The target is a bacterial mRNA interferase, an enzyme that cleaves messenger RNA. Its site is made of loops, a short strand and neighbouring helices, and mixes nonpolar and charged side chains.

Target sequence: MVIQRGDVFWAELALATGSAPAGRRPVVVIQRDAINQSRFNSVVVVPLTSQIQHAHVSGNVLLHKNEANLPRPSVARATHVMVVDKSDLREKIGTLTRERLEEIVEAVCWVIGRGTITLPHELDTNEPWE

Starting design, a helical minibinder of 79 residues: MRELTDEEETRYYNRMIKTFSLPLFMALIEFFKGGGKDIERFLRRARLSPEDKRRFREILRNPDFFRFLKRLVESGGDQ

In silico complex, binder last:
């Protein structure tokens, strides 16, 4: 399986471990290709949600239906950047454009306290929607 | 000049969504989850400030914005 930066995969996230497939969700690979193509078994990803209320959260990025072949509008949750094993990546859905990938990467950089911020005083890390 | 691509439209409205108050954005989502009909009936029961009610009407009077939000909510996941 070829894993490239900007690819969107179905993945089994740690919160959905075991035999329960309900925890599957799309992730976007943000790790550089030199590492993706190495023997290293980990991949840095940003999870996507179809719960569009998350688009309001500073740092998150709204993706439209059919972007990267996504079946639904999705929100890239830069606040939830994570590591998965390569073996947890399942079917490839598609690939983001460079512009959209860089937007997500910039959001992750902002979340971790590096790079240009849009509105830091509006960061809402504890919104009570569920 | 030109129609926005889906990407341009999404980026444009994503920026606008981030300018909304949270109560306003949640009300817009609830309106379309409820079928997206009868703005004034919805607003009579909504717990929104007068400014947010005014902006709610303004947003939904724009047919391009109305259509974008309708598609977004109806295509989005509820699970």
């Amino acid at each position: 399986m070829v894993i490239q930066r900007g690819d969107v995969f179905w993945a089994e996230l740690a919160l959905a471990t075991g035999s329960a497939p309900a925890g599957r969700r799309p992730v976007v690979v943000i790790q550089r290709d030199a590492i993706n193509q190495s023997r290293f078994n980990s991949v840095v990803v940003v999870p996507l949600t179809s719960q569009i209320q998350h688009a309001h959260v500073s740092g998150n990025v709204l993706l439209h239906k059919n972007e990267a072949n996504l079946p639904r509008p999705s929100v890239a949750r830069a606040t939830h950047v994570m590591v998965v094993d390569k073996s947890d990546l399942r079917e490839k859905i598609g690939t983001l454009t460079r512009e959209r990938l860089e937007e997500i990467v910039e959001a992750v950089c902002w979340v971790i306290g590096r790079g240009t911020i849009t509105l830091p005083h509006e960061l809402d890390t504890n919104e009570p929607w569920e | 000049m030109r129609e926005l691509t889906d990407e341009e439209e999404t980026r444009y409205y994503n920026r606008m969504i981030k300018t909304f108050s949270l109560p306003l954005f949640m009300a817009l989502i609830e309106f379309f989850k409820g079928g997206g009909k009868d703005i004034e009936r919805f607003l009579r029961r909504a717990r929104l400030s007068p400014e947010d009610k005014r902006r709610f009407r303004e947003i939904l009077r724009n047919p391009d914005f109305f259509r974008f939000l309708k598609r977004l909510v109806e295509s989005g996941g509820d699970q």

No binding was measured, and all structures and outcomes described here are computed. Each variant is made from, and compared with, the working design, meaning the best so far.

If the binder is given V73F, in helix 5, it is predicted to bind the target worse. Val73 only grazes target Ile52, whereas phenylalanine rests against it. The added contact does not explain the decline, though the ring may be too bulky here. Valine stays.

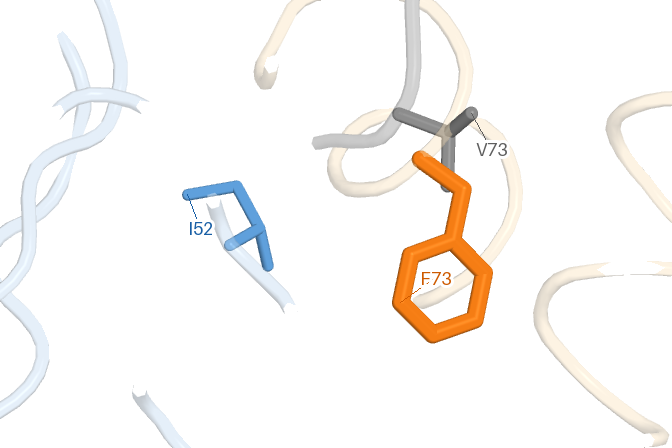
V73F beside target Ile52, with the old side chain in gray, the new one in orange and target residues in blue. Dashes in these pictures mark polar contacts in a single prediction; the description keeps to bonds found in a majority of the models.

Per the model, combining R11Y, K18L and G77M probably impairs recognition severely. In helix 1 of the working design, Arg11 forms a salt bridge with target Glu103, and Lys18 hydrogen-bonds to the target backbone at Ala55 and Asn60. In helix 5, Gly77 bonds backbone to backbone with target Ser50. The variant cannot be placed reliably on the target and is dropped, with no single change shown to be responsible.

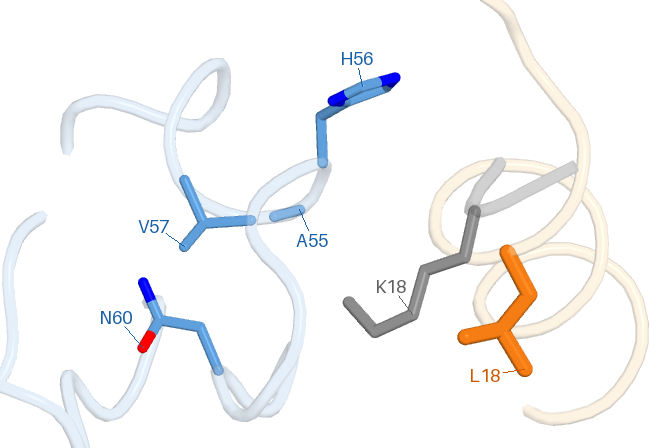
K18L laid onto the earlier design's pose, with target Ala55, His56, Val57 and Asn60.

When V73L and G77N are introduced into helix 5, predicted binding is greatly weakened. Both enlarge small residues, one near target Ile52 and the other bonded to target Ser50. Crowding is plausible, but there is no dependable model of this complex to confirm it. Neither change is kept.

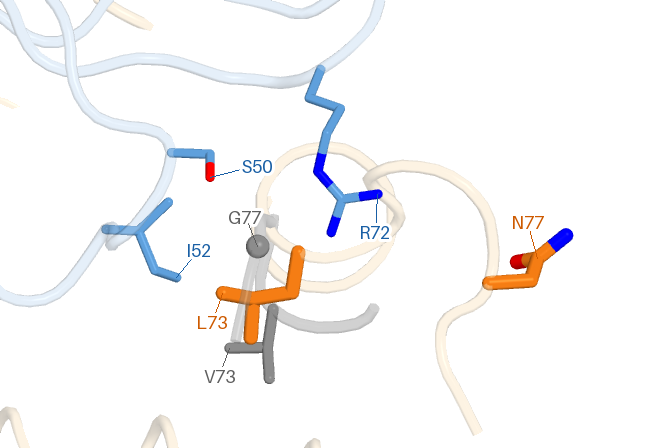
G77N and V73L laid onto the earlier design's pose, with target Ser50, Ile52 and Arg72.

As for the S75E variant, it is predicted to bind better. Ser75, in helix 5, touches target Pro73 and makes a backbone hydrogen bond with target Arg72. Glutamate gives up that bond, keeps Pro73 and reaches target Lys65, whose positive charge may suit it, although no salt bridge appears. Binder Lys18 also gains a backbone hydrogen bond with target His121. S75E is carried forward.

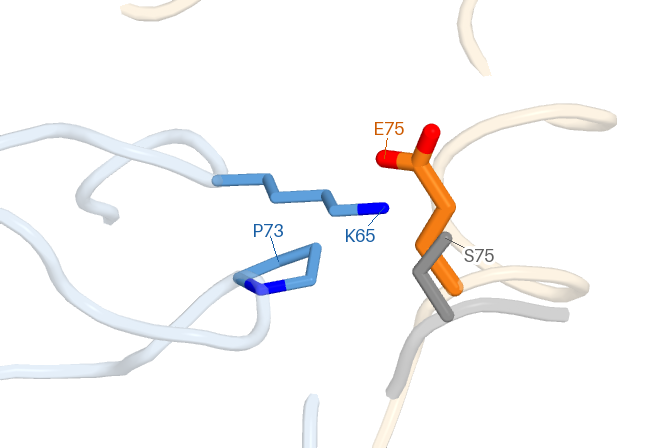
S75E with target Lys65 and Pro73.

According to the prediction, the variant with R11E, I17R and F20E binds far worse than the working design. Its position on the target is unresolved. Glutamate at 11 would face target Glu103 with a like charge, while the other changes put charges in place of two nonpolar residues that meet target His56. Any of these could contribute, and all are discarded.

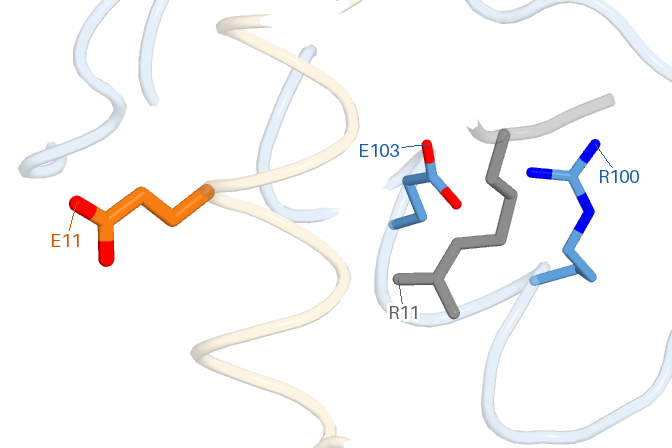
R11E laid onto the earlier design's pose, with target Arg100 and Glu103.

For predicted binding, K18V is very harmful, leaving no trustworthy arrangement of the complex. Binder Lys18 bonds to the backbone of target Ala55 and Asn60 and lies against target Val57, Ser58 and Pro120. Valine has neither the reach nor the amino group to donate hydrogen bonds to backbone carbonyls, which probably accounts for the loss. Lysine stays.

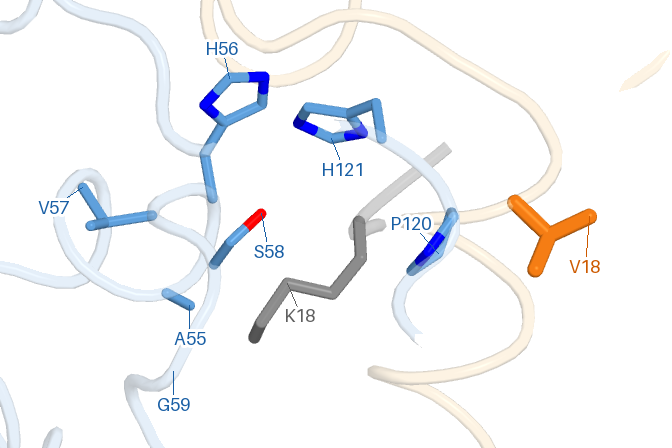
K18V laid onto the earlier design's pose, with target Ala55 to Gly59, Pro120 and His121.

If the binder is given D6A and I29M, it is expected to bind about the same. Alanine in helix 1 touches target His64 as aspartate does. Methionine in helix 2 keeps isoleucine's contact with target Gln53 and adds Ile52, while binder Lys18 loses target Ser58 and His121. These shifts may be minor or may cancel, and the working design is unchanged.

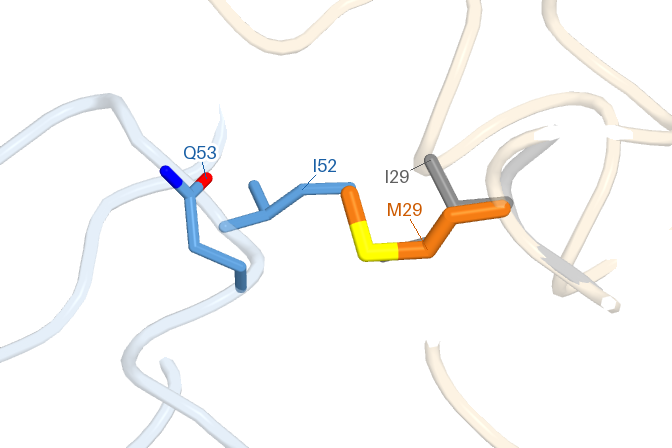
I29M with target Ile52 and Gln53.

Per the model, E75W with D78Y probably impairs recognition. Trp75 trades the contacts with target Lys65 and Pro73 for a backbone hydrogen bond with Arg72. In the binder's terminal loop, Asp78 hardly reaches the target, whereas tyrosine lies against target residues including Trp10, Pro26 and Leu48, and hydrogen-bonds with Thr49, Ser50 and Ser74. Binder Glu74 gains a salt bridge with target Arg72, but binder Ile17 leaves target His56. The new patch apparently does not repay what is lost, and the pair is dropped.

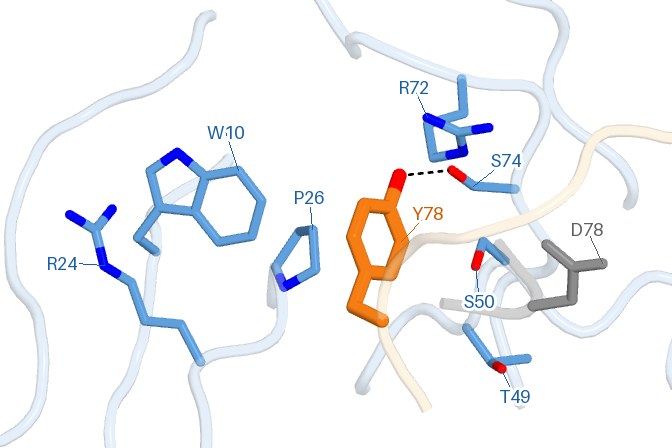
D78Y, with the old binder laid onto the new pose, among target Trp10, Arg24, Pro26, Thr49, Ser50, Arg72 and Ser74.

When K18L is introduced alone, modelled binding is greatly weakened, and the binder finds no settled position. Leucine is longer than valine but equally unable to replace lysine's side-chain hydrogen bonds, so nonpolar bulk seems no substitute for the amino group. This change could by itself account for the earlier result with R11Y and G77M. It is not kept.

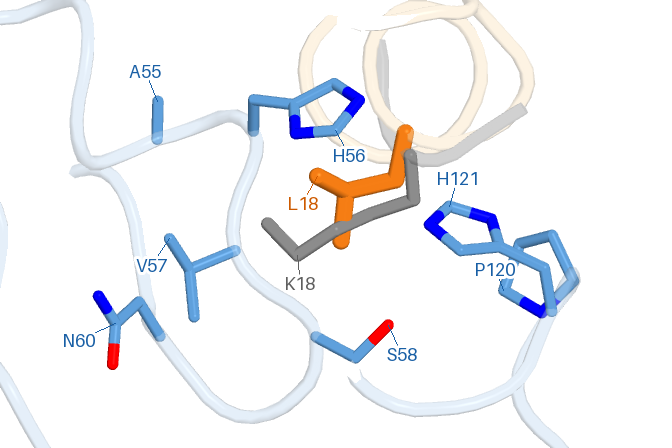
K18L laid onto the earlier design's pose, with target Ala55 to Ser58, Asn60, Pro120 and His121.

The F20Y variant, for its part, is expected to bind far worse. Phe20, in the loop after helix 1, meets target His56 through a backbone hydrogen bond that tyrosine could also make, so the contacts do not explain the result. The added hydroxyl may be poorly accommodated, but the modelled complex is too uncertain to tell. The change is discarded.

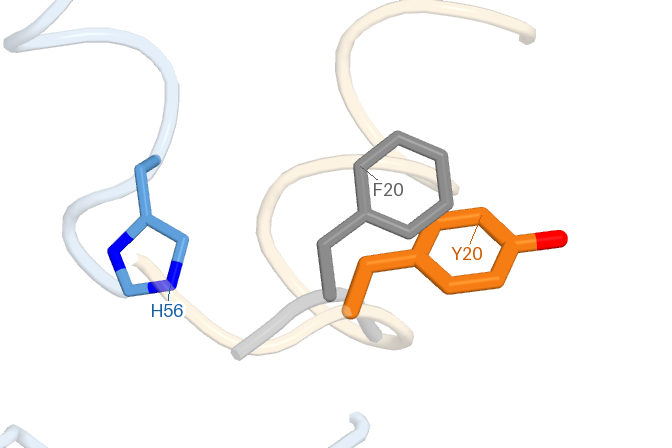
F20Y laid onto the earlier design's pose, with target His56.

According to the prediction, the variant with D6P and F20L binds better than the working design. Pro6 still touches target His64, Leu20 keeps the backbone bond with target His56, and binder Lys18 loses its bond with target His121, so no new contact explains the gain. Proline may steady the start of helix 1, or leucine may fit the loop better. Both are carried forward.

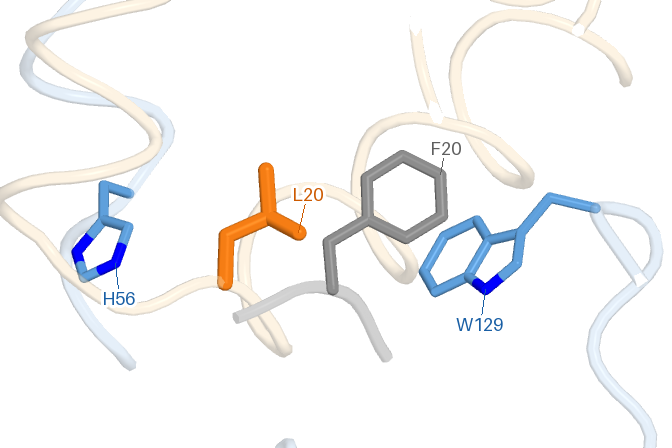
F20L with target His56 and Trp129.

For predicted binding, the combination of R11M, R15G and G76P is very harmful and yields no credible complex. Methionine cannot keep Arg11's salt bridge with target Glu103. Binder Arg15 only brushes target Leu123, as Gly76 does target Ser50, Arg72 and Pro73, but glycine can loosen a helix and proline can break one. The causes cannot be separated, and all three changes are dropped.

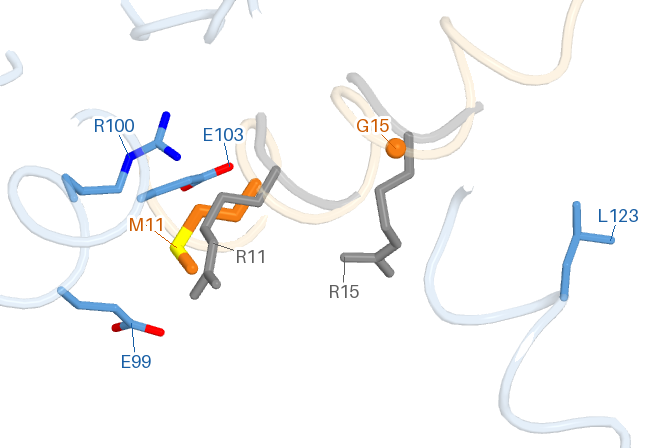
R11M and R15G with target Glu99, Arg100, Glu103 and Leu123.

If the binder is given N14D, E58I and G77R, it is predicted to bind better. Asp14, in helix 1, keeps asparagine's packing against target Leu62 and adds a hydrogen bond to its backbone, despite the like charge of target Glu103 nearby. In helix 4, Ile58 reaches target Trp129, where glutamate has no lasting contact. Position 77 has no stable partner before or after. Either new contact could contribute, and all three changes are carried forward.

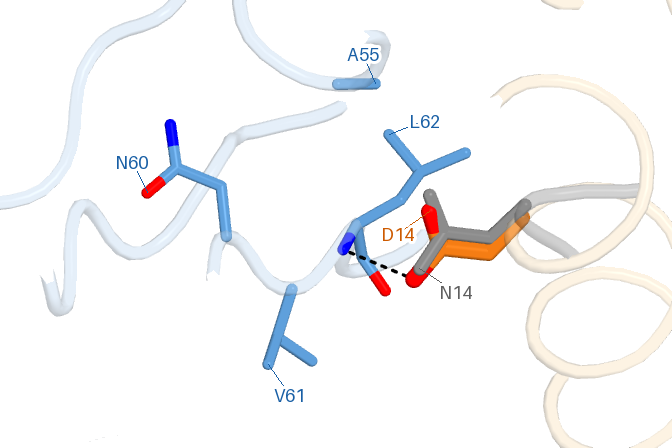
N14D with target Ala55, Asn60, Val61 and Leu62.

Per the model, F65H in helix 5 probably enhances recognition. Phe65 lies against target Trp129, whereas histidine scarcely meets it, and binder Tyr12 takes up contact with that ring. Binder Arg11 moves off target Arg100 and adds a salt bridge with Glu99, while binder Asp14 is no longer close to target Glu103. The benefit therefore seems indirect. F65H joins the working design.

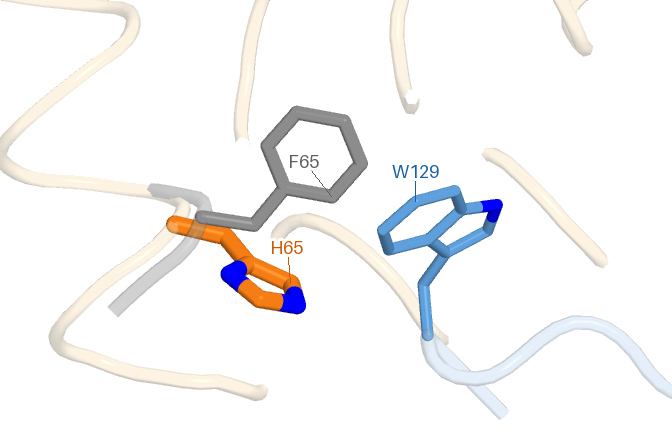
F65H with target Trp129.

When D14N is introduced, computed binding is left essentially unchanged. The restored asparagine now makes the same hydrogen bond to the backbone of target Leu62 and also touches Val61, while binder Tyr13 replaces Tyr12 against target Trp129. A negative charge at position 14 thus appears unnecessary. The working design keeps aspartate.

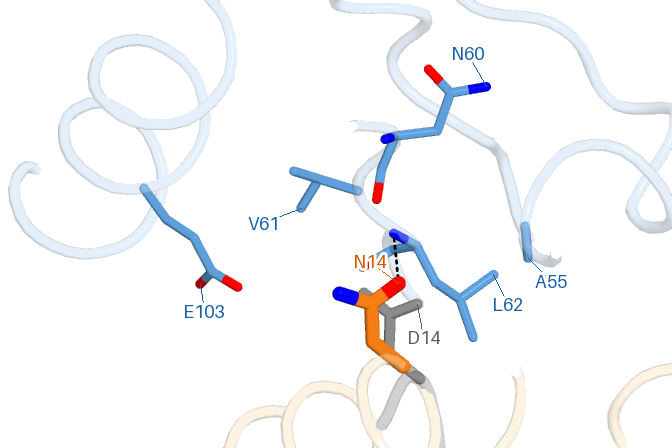
D14N with target Ala55, Asn60, Val61, Leu62 and Glu103.

As for the V73L variant, it is predicted to bind worse. Val73 by now sits against target Ile52, and leucine finds no further partner. Binder Phe25 gains contact with Ile52, but hydrogen bonds are lost from binder Thr19 to target Trp129 and from binder Leu22 to target His56. As with phenylalanine, extra bulk may shift how the binder sits. Valine stays.

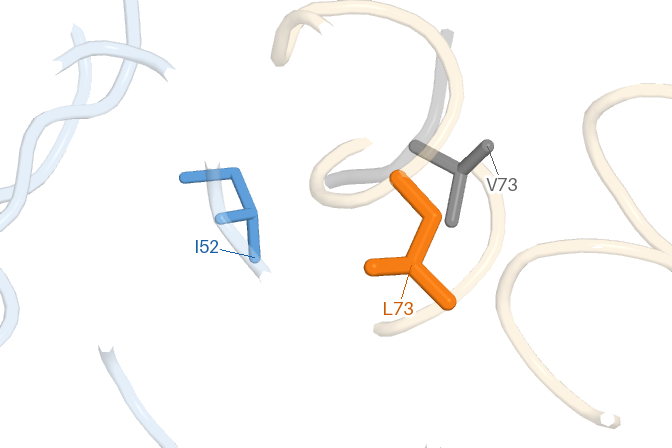
V73L with target Ile52.

The best design overall carries D6P, N14D, F20L, E58I, F65H, S75E and G77R. It is predicted to bind far better than the starting design, and its interface is modelled with confidence.

Final sequence: MRELTPEEETRYYDRMIKTLSLPLFMALIEFFKGGGKDIERFLRRARLSPEDKRRFRIILRNPDHFRFLKRLVEEGRDQ

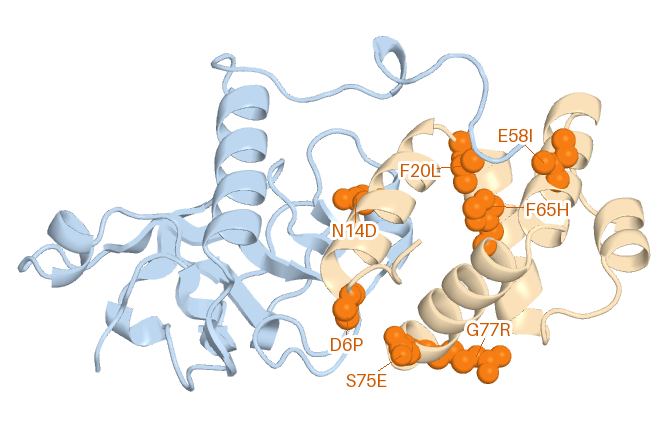
The whole final complex, with the target in pale blue, the binder in pale orange and side chains that differ from the start as orange spheres.

The predictions favor an interface carried by binder helix 1. The clearest requirement is lysine at 18, bonded to the target backbone at Ala55 and Asn60. Aspartate or asparagine at 14 serves target Leu62, and arginine at 11 pairs with target Glu99 and Glu103, although no variant tests it alone. Nonpolar binder residues at 17, 22, 25 and 29 cover target Ile52, Gln53 and His56, while binder Tyr12, Met16 and Thr19 meet target Trp129.

Elsewhere on the binder, the predictions favor leucine or phenylalanine at 20, histidine at 65, a compact valine at 73, and glutamate at 75 beside target Lys65. They disfavor valine or leucine at 18, tyrosine at 20, and larger nonpolar side chains at 73.